# Editing a nanobody against growth inhibitor PemK

Target, the bacterial growth inhibitor PemK: MEHLHQGDILKIDKIVHPVLVASKDFFNSSGEIIGCPIIINSKPGPLHIWMSTENTKGYIHCEKLALLDLSIRGYKKTDSLPISEMINVSDAIQGIFEYI

Starting nanobody, numbered sequentially rather than by an antibody scheme: QVKLEESGGGLVQAGRSLRLSCAASEHLDDFIQMGWFRQAPGKERESVAVINWSGSSTSYADSVKGRFTISRDNAKKTLYLQMNSLKPEDTAVYYCAAVHRRRVLEWSWGQGTQVTVSS

The two are predicted to dock like this:
Amino acid sequence: MEHLHQGDILKIDKIVHPVLVASKDFFNSSGEIIGCPIIINSKPGPLHIWMSTENTKGYIHCEKLALLDLSIRGYKKTDSLPISEMINVSDAIQGIFEYI
Amino acid sequence: QVKLEESGGGLVQAGRSLRLSCAASEHLDDFIQMGWFRQAPGKERESVAVINWSGSSTSYADSVKGRFTISRDNAKKTLYLQMNSLKPEDTAVYYCAAVHRRRVLEWSWGQGTQVTVSS
């Protein structure tokens, strides 16, 4: 059984774009994840963070959060985002909701 | 407030090179991303190059790919744009931009520096 980790990049059945797992490992243990799509042909924006890994490149859309039940969807882990980059994504997501 | 100051623009002949600099008032690790944009007269501001916070990943507009290189120097708090093989269509005001991790919903912009490429 493969565990779903924060920073995993998944190809999910019926979802066009790769999905970054933004939710923490403990949350993911239920088989549900909260993720962001990675879109190569989009415009840069404050919440659209460019990334490039061995198998995946594009803009992480930190505002396009989706809850996905991977206990009922086929998926494959295709890559992983380094923790240093995942911190930036987490900061962007948290900043959507913070008063400042 | 975040301050970004561009320098290095000017008038240059086609085929030549320029290097733009952007000095930041804060450490570059305070930004989740940085980039260069440009705006030609009568046109919308467009993205030229983007670099992630660590400097490990870069993206370029198709029109500049292979000719322009974005880079950063953390010790000098400076973002660079090396512009080689300049063309008249590169003529624009060039803006440094960054997203501060404490204000993720907006870009912080510099004042801009003019680049004019003569044929």
């Amino acid at each position: 059984m493969e565990h779903l980790h924060q920073g995993d990049i998944l190809k999910i059945d019926k979802i066009v774009h790769p999905v970054l797992v933004a939710s923490k490992d403990f949350f993911n243990s239920s088989g549900e994840i909260i993720g962001c799509p990675i879109i190569i042909n989009s415009k840069p924006g404050p919440l659209h963070i460019w990334m490039s890994t061995e198998n995946t490149k594009g803009y992480i859309h930190c505002e396009k959060l989706a809850l996905l039940d991977l206990s009922i969807r086929g998926y494959k882990k295709t890559d992983s985002l380094p923790i240093s980059e995942m911190i930036n994504v987490s900061d962007a997501i948290q900043g959507i909701f913070e008063y400042i | 407030q975040v301050k970004l100051e561009e320098s290095g623009g000017g008038l240059v002949q086609a085929g030549r090179s320029l290097r733009l600099s952007c000095a930041a008032s804060e450490h570059l690790d305070d930004f989740i991303q940085m980039g260069w944009f440009r705006q030609a007269p009568g046109k919308e501001r467009e993205s030229v190059a983007v670099i992630n916070w660590s400097g490990s990943s870069t993206s370029y507009a198709d029109s500049v790919k292979g000719r322009f290189t974005i880079s950063r120097d953390n010790a000098k708090k400076t973002l660079y744009l090396q512009m080689n093989s300049l063309k008249p269509e590169d003529t624009a005001v060039y803006y440094c931009a960054a997203v501060h991790r404490r204000r993720v919903l907006e870009w912080s912009w510099g004042q801009g520096t003019q680049v004019t490429v003569s044929s």

All structures and all effects of edits described here are computed predictions, not measurements.

## Mutant 1

Q: Is predicted binding to PemK diminished in the nanobody's Arg101→Lys mutant?

A: No, it is essentially undiminished. In CDR3, Arg101 hydrogen-bonds to target Asn88 and forms a salt bridge with target Asp91, whereas lysine only grazes Asp91. Binder Ile32 gains a backbone hydrogen bond to target Asn88 and contact with target Ala92, which may compensate. The starting design remains the baseline.

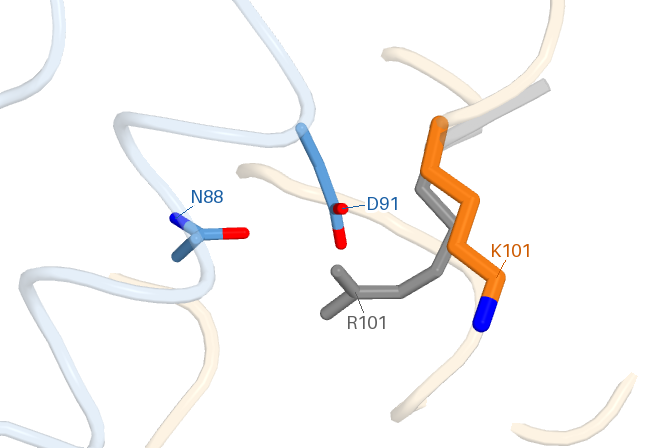
Arg101→Lys beside target Asn88 and Asp91, with the old side chain gray, the new one orange and target residues blue. Here and below, any dashes link polar atoms that lie close in one sampled model; a bond that most other predictions lack is treated as absent in the text.

## Mutant 2

Q: What is the predicted binding outcome of Trp53→Arg with Glu106→Arg?

A: No meaningful shift. In CDR2, Trp53 lies against target Ser84 and Asn88 and hydrogen-bonds to the Ser84 backbone. Arginine gives up Ser84 but bonds to target Asn88 and Asp91, while binder Arg101 loses its bond to Asn88, so gains and losses may cancel. Binder residue 106 only brushes target Pro46 in either form. Neither edit is kept.

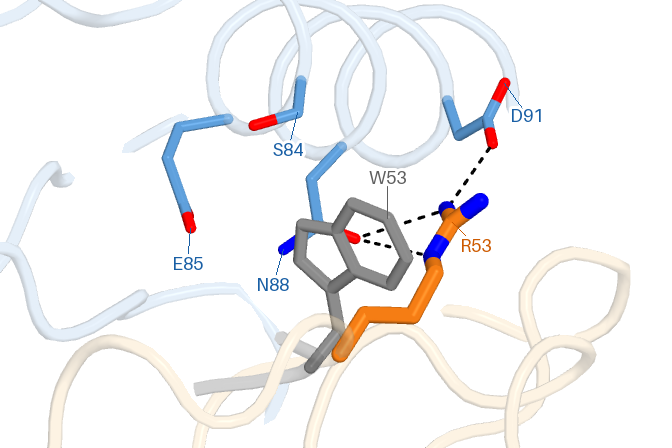
Trp53→Arg with target Ser84, Glu85, Asn88 and Asp91.

## Mutant 3

Q: How is the mutant with Ser54→Gly and Leu105→Gly expected to bind, compared with the baseline?

A: It is expected to bind far more weakly, and it has no reliable placement on the target. In the baseline, Ser54 hydrogen-bonds to target Glu85, and Leu105 rests against target Leu47 and Ile96. Glycines remove both side chains and may loosen CDR2 and CDR3, but the two effects cannot be separated. Both edits are dropped.

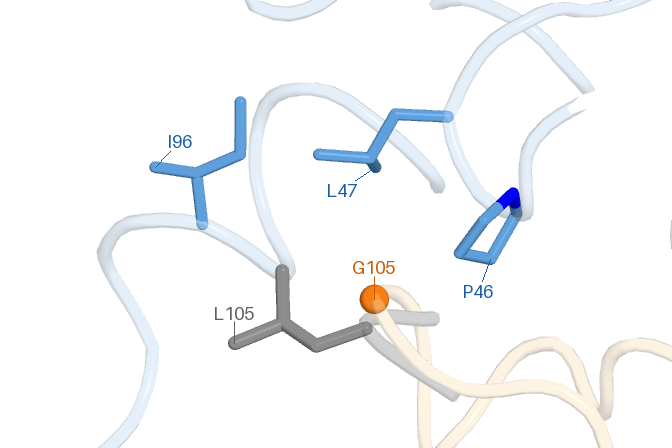
Leu105→Gly with target Pro46, Leu47 and Ile96.

## Mutant 4

Q: Does Asn52→Gln with Val104→Thr improve predicted binding, or is the pair a liability?

A: It is a predicted liability. Val104 in CDR3 sits against target Leu47, Ala92 and Gly95, while the similarly sized threonine holds no steady contact, perhaps because its hydroxyl suits this nonpolar patch poorly. In CDR2, Asn52 skims target Trp50 and Glu85, whereas glutamine reaches target Ile49. Binder Thr58 also loses its backbone hydrogen bond to target Trp50. Either edit could be responsible, and the baseline stands.

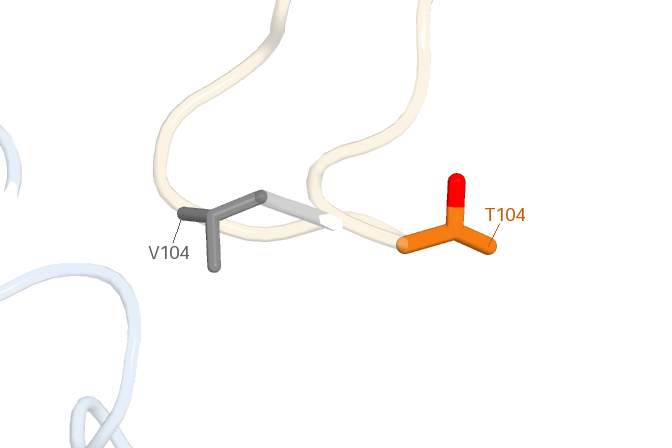
Val104→Thr, with the old binder overlaid on the new pose and no target residue near enough to draw.

## Mutant 5

Q: Before Arg101→Ala and Arg102→Ser go on the order sheet, are they predicted to hurt binding?

A: Yes, predicted binding suffers badly, and no dependable complex emerges. Alanine cannot reproduce the bonds from Arg101 to target Asn88 and Asp91, while Arg102 has no steady contact to lose. Since lysine is tolerated at 101, a long, positive side chain may be what matters there, although this pair does not isolate it. Neither edit is kept.

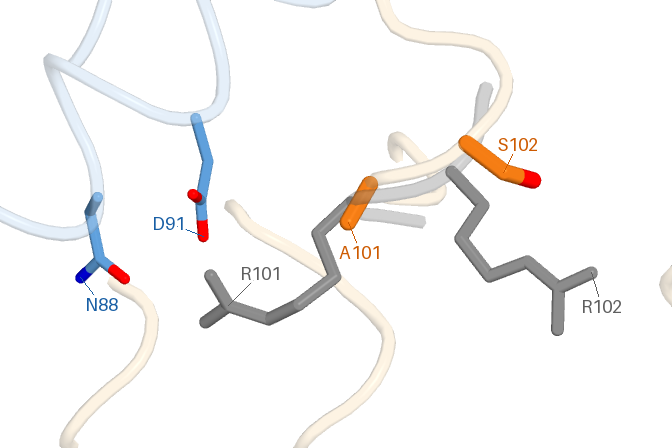
Arg101→Ala and Arg102→Ser with target Asn88 and Asp91.

## Mutant 6

Q: Which direction does predicted affinity move with Ile32→Phe and Thr58→Ile?

A: Sharply downward, leaving the modelled binding position uncertain. Ile32 in CDR1 fits against target Ile49 and Asn88, where an aromatic ring may be too bulky. Thr58 makes a backbone hydrogen bond to target Trp50, which isoleucine could in principle retain. Neither edit can be singled out, and both are discarded.

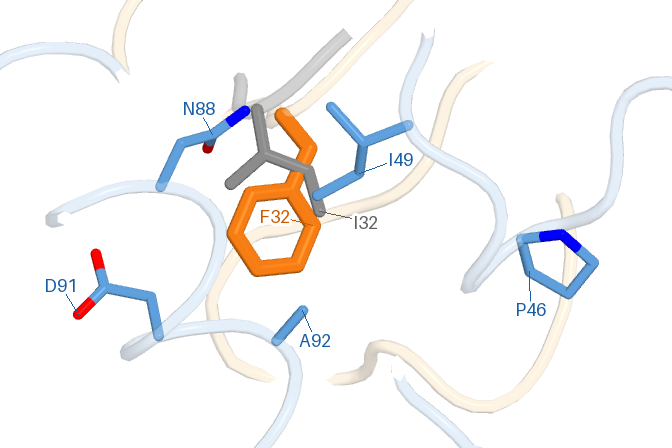
Ile32→Phe with target Pro46, Ile49, Asn88, Asp91 and Ala92.

## Mutant 7

Q: Is predicted binding diminished in the Ile32→Val mutant?

A: Yes, greatly diminished, with no trustworthy pose. Valine is just one carbon smaller than the isoleucine that meets target Ile49 and Asn88. Such a large effect from a lone, conservative edit suggests that this position needs a close match of shape as well as hydrophobicity. The baseline keeps Ile32.

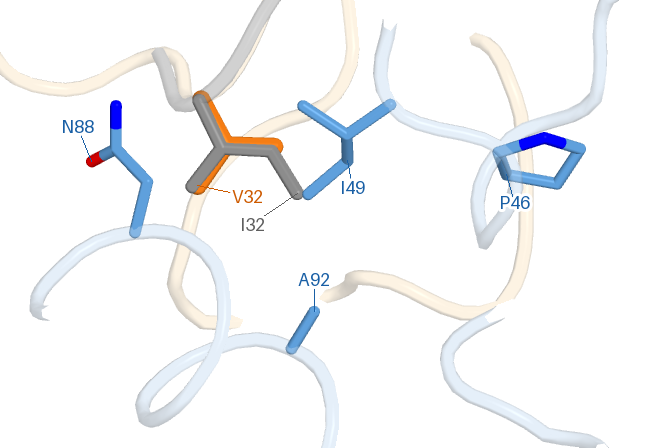
Ile32→Val with target Pro46, Ile49, Asn88 and Ala92.

## Mutant 8

Q: What is the computed binding outcome of Asn52→Asp?

A: No meaningful shift. Asn52 makes only glancing contact with target Trp50 and Glu85. Aspartate puts a negative charge near that glutamate, which would ordinarily be unfavorable, and the contacts do not explain why it is tolerated. The edit is not carried forward.

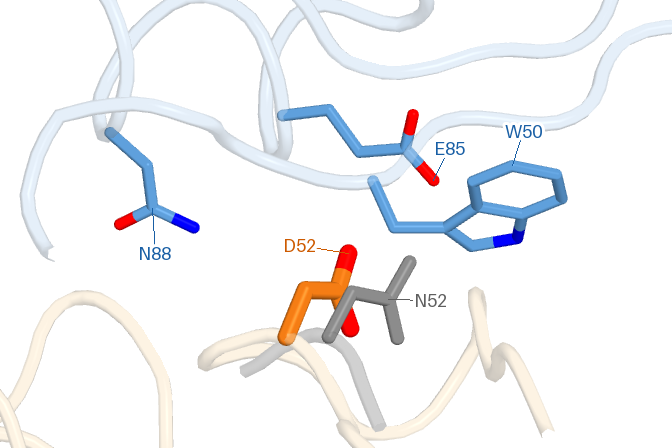
Asn52→Asp with target Trp50, Glu85 and Asn88.

## Mutant 9

Q: How is the mutant with Trp53→Ile and Arg102→Lys expected to bind, compared with the baseline?

A: It is expected to bind more tightly. Isoleucine gives up the contacts of Trp53 with target Ser84 and Asn88 and makes no steady ones of its own. Lys102 just reaches target Glu98, where arginine has no lasting contact. These changes do not explain the gain, and neither edit can take sole credit. Both enter the baseline.

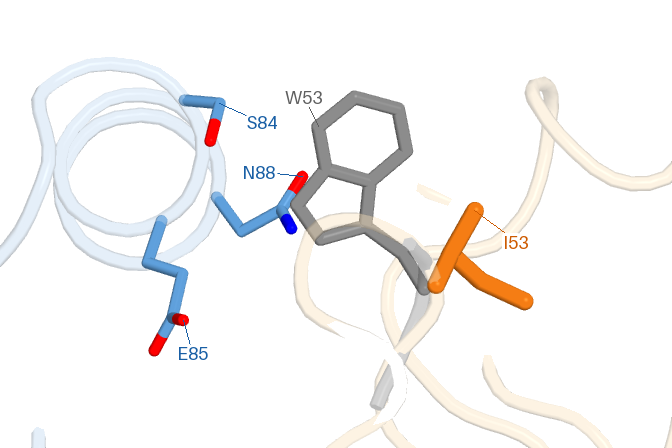
Trp53→Ile with target Ser84, Glu85 and Asn88.

## Mutant 10

Q: Does Val50→Trp with Ser54→Thr improve predicted binding, or is the pair a liability?

A: It is a predicted liability. Binder residue 50 in CDR2 touches target Pro44 either way, so the large ring adds no new partner. Ser54 lightly touches target Ser84, Glu85 and Asn88, and threonine only the first two. Binder Ile32 shifts from target Ile49 to Ala92, hinting at a small repositioning, but the cause of the loss is unclear. The baseline is unchanged.

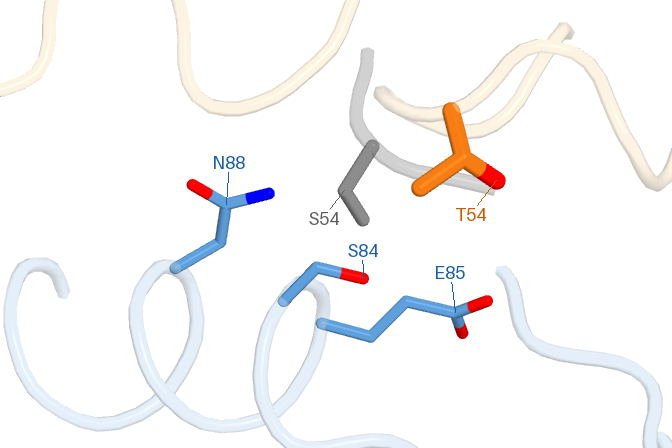
Ser54→Thr with target Ser84, Glu85 and Asn88.

## Mutant 11

Q: Before Ile32→Tyr is ordered, is it expected to hurt binding?

A: Yes, predicted binding suffers severely, and the nanobody cannot be placed with confidence. The space against target Ile49 and Asn88 may not accept a large ring with a polar tip. With smaller valine also failing alone, the site appears selective for the size and shape of isoleucine. The edit is dropped.

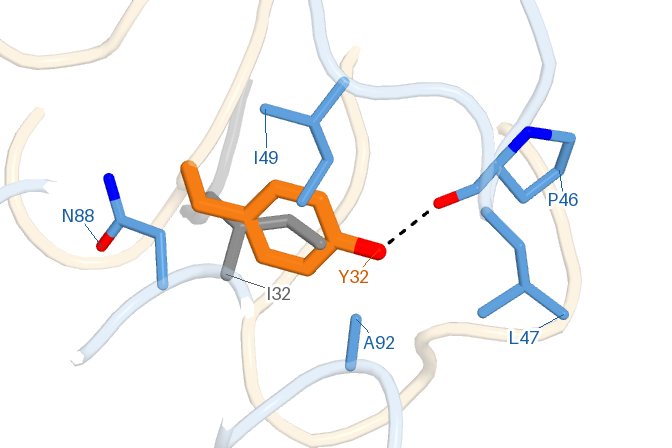
Ile32→Tyr with target Pro46, Leu47, Ile49, Asn88 and Ala92.

## Mutant 12

Q: Which direction does computed affinity move with Val99→Thr and Val104→Glu?

A: Steeply downward. In CDR3, threonine preserves the contact of Val99 with target Pro46, but glutamate loses the hold of Val104 on target Leu47, Ala92 and Gly95. Binder Gln33 also loses hydrogen bonds to the backbone of target Pro46 and His48. The cost of burying a charge on a nonpolar patch is a plausible cause, though the edits are not tested separately. Neither is kept.

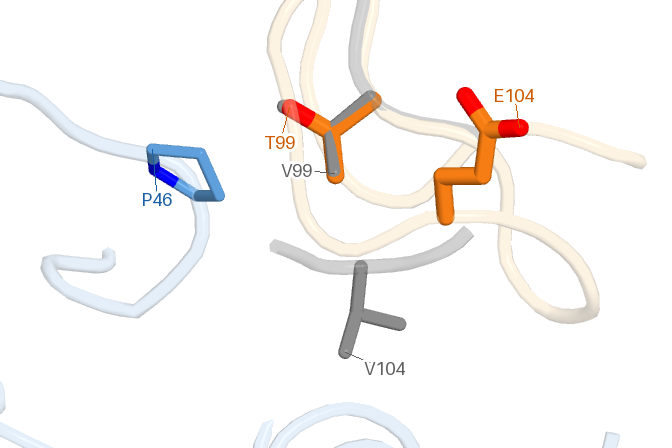
Val104→Glu and Val99→Thr with target Pro46, the old binder overlaid on the new pose.

## Mutant 13

Q: Is predicted binding diminished in the mutant with Asn52→Gly and Val104→Ala?

A: Yes, greatly diminished. In this baseline, Asn52 hydrogen-bonds to the backbone of target Trp50, and glycine loses that link. Ala104 still touches target Ala92 but no longer reaches Leu47 or Gly95. The missing bond, an underfilled patch or both could account for the drop. The baseline stands.

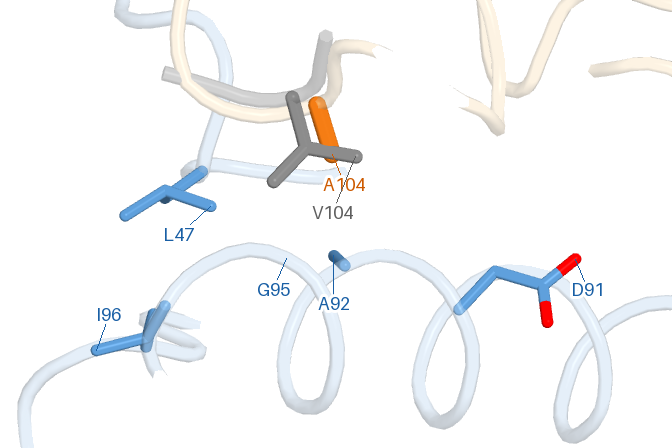
Val104→Ala with target Leu47, Asp91, Ala92, Gly95 and Ile96.

## Mutant 14

Q: What is the predicted binding outcome of Ser57→Ala with Arg103→His?

A: An improvement. In CDR2, Ser57 lies against target Met51, and alanine extends that contact to target Ser52. Binder Val50 gains contact with target Trp50, while binder Ile32 leaves target Ile49. Residue 103 in CDR3 has no steady contact in either form. A closer fit of CDR2 along the target strand may explain the gain, but an indirect effect of His103 is possible. Both edits join the baseline.

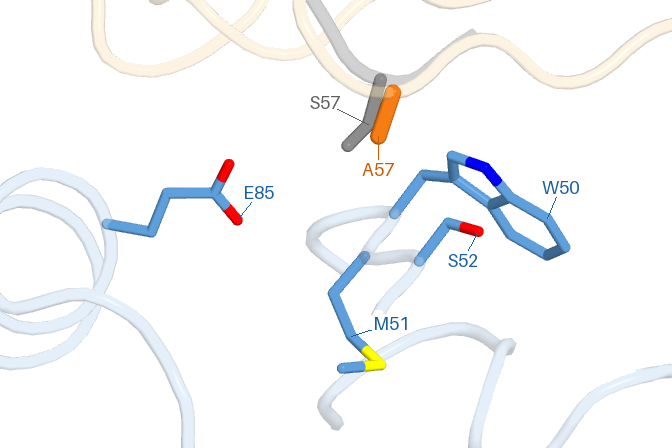
Ser57→Ala with target Trp50, Met51, Ser52 and Glu85.

## Mutant 15

Q: How is the Ser59→Asn mutant expected to bind, compared with the baseline?

A: It is expected to bind more tightly. Ser59 in CDR2 rests against target Trp50. Asparagine keeps that contact and adds a hydrogen bond to target Tyr59, so the longer reach of its amide is the likely source of the gain. The edit is carried into the baseline.

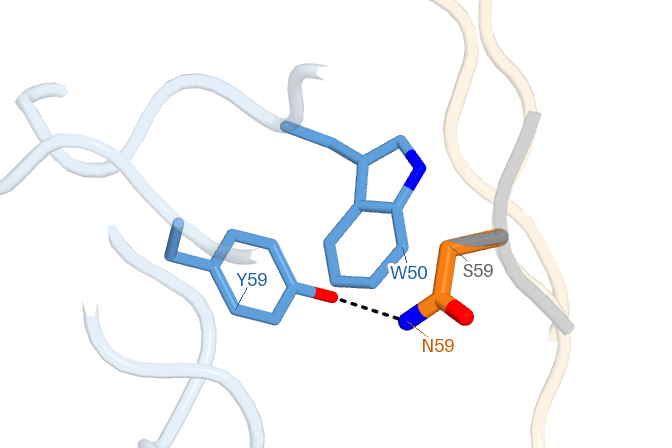
Binder Ser59→Asn with target Trp50 and Tyr59.

## Mutant 16

Q: Does Trp107→Ser improve predicted binding, or is it a liability?

A: It is a major predicted liability. Trp107 in CDR3 covers target Gly45 and Pro46, whereas serine scarcely reaches Pro46. A broad aromatic face suits a glycine and proline surface, and losing it probably drives the drop. New contacts from binder Gln33 to target Ile49 and binder Phe37 to target Pro44 do not make up for it. The baseline keeps Trp107.

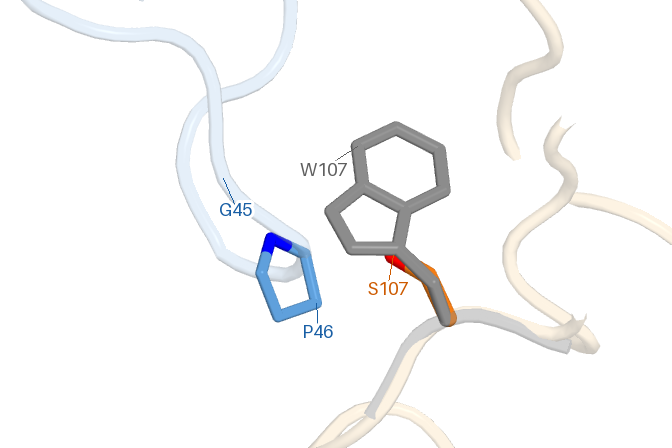
Trp107→Ser with target Gly45 and Pro46.

## The resulting design

Mutant 15 is the best design, with predicted binding far better than that of the starting nanobody and a confidently modelled interface. It carries Trp53→Ile, Ser57→Ala, Ser59→Asn, Arg102→Lys and Arg103→His.

Final sequence: QVKLEESGGGLVQAGRSLRLSCAASEHLDDFIQMGWFRQAPGKERESVAVINISGSATNYADSVKGRFTISRDNAKKTLYLQMNSLKPEDTAVYYCAAVHRKHVLEWSWGQGTQVTVSS

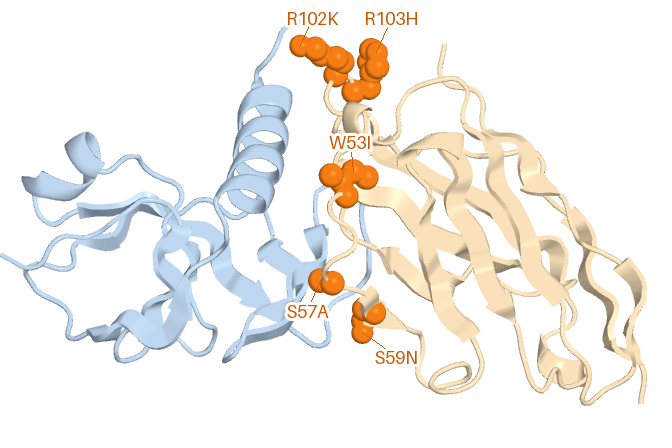
The whole final complex, with the target pale blue, the binder pale orange and side chains that differ from the start as orange spheres.

## What PemK wants from a binder

The predictions favor nonpolar CDR3 side chains: Val104 and Leu105 on the patch formed by target Leu47, Ala92, Gly95 and Ile96, Val99 on target Pro46, and aromatic Trp107 over target Gly45 and Pro46. In CDR1 they strongly favor isoleucine at 32, which ends up against target Asn88 and Ala92.

Polar contacts complete the modelled interface. Binder Gln33, never edited here, bonds to the backbone of target Gly45, Pro46 and His48. Arginine or lysine at 101 suits the area around target Asp91. In CDR2, Asn52 and Ser54 bond to target Glu85, the Thr58 backbone bonds to target Trp50, and small Ala57 fits along the same strand. Asn59, reaching target Tyr59, is the only gain traced to a single edit, while position 53 needs no bulky ring.

The predictions argue most directly against resizing Ile32 or cutting Trp107 down to serine. Less certainly, because the evidence comes from paired edits, they disfavor a polar, charged or smaller residue at 104, glycine at 105 and alanine at 101.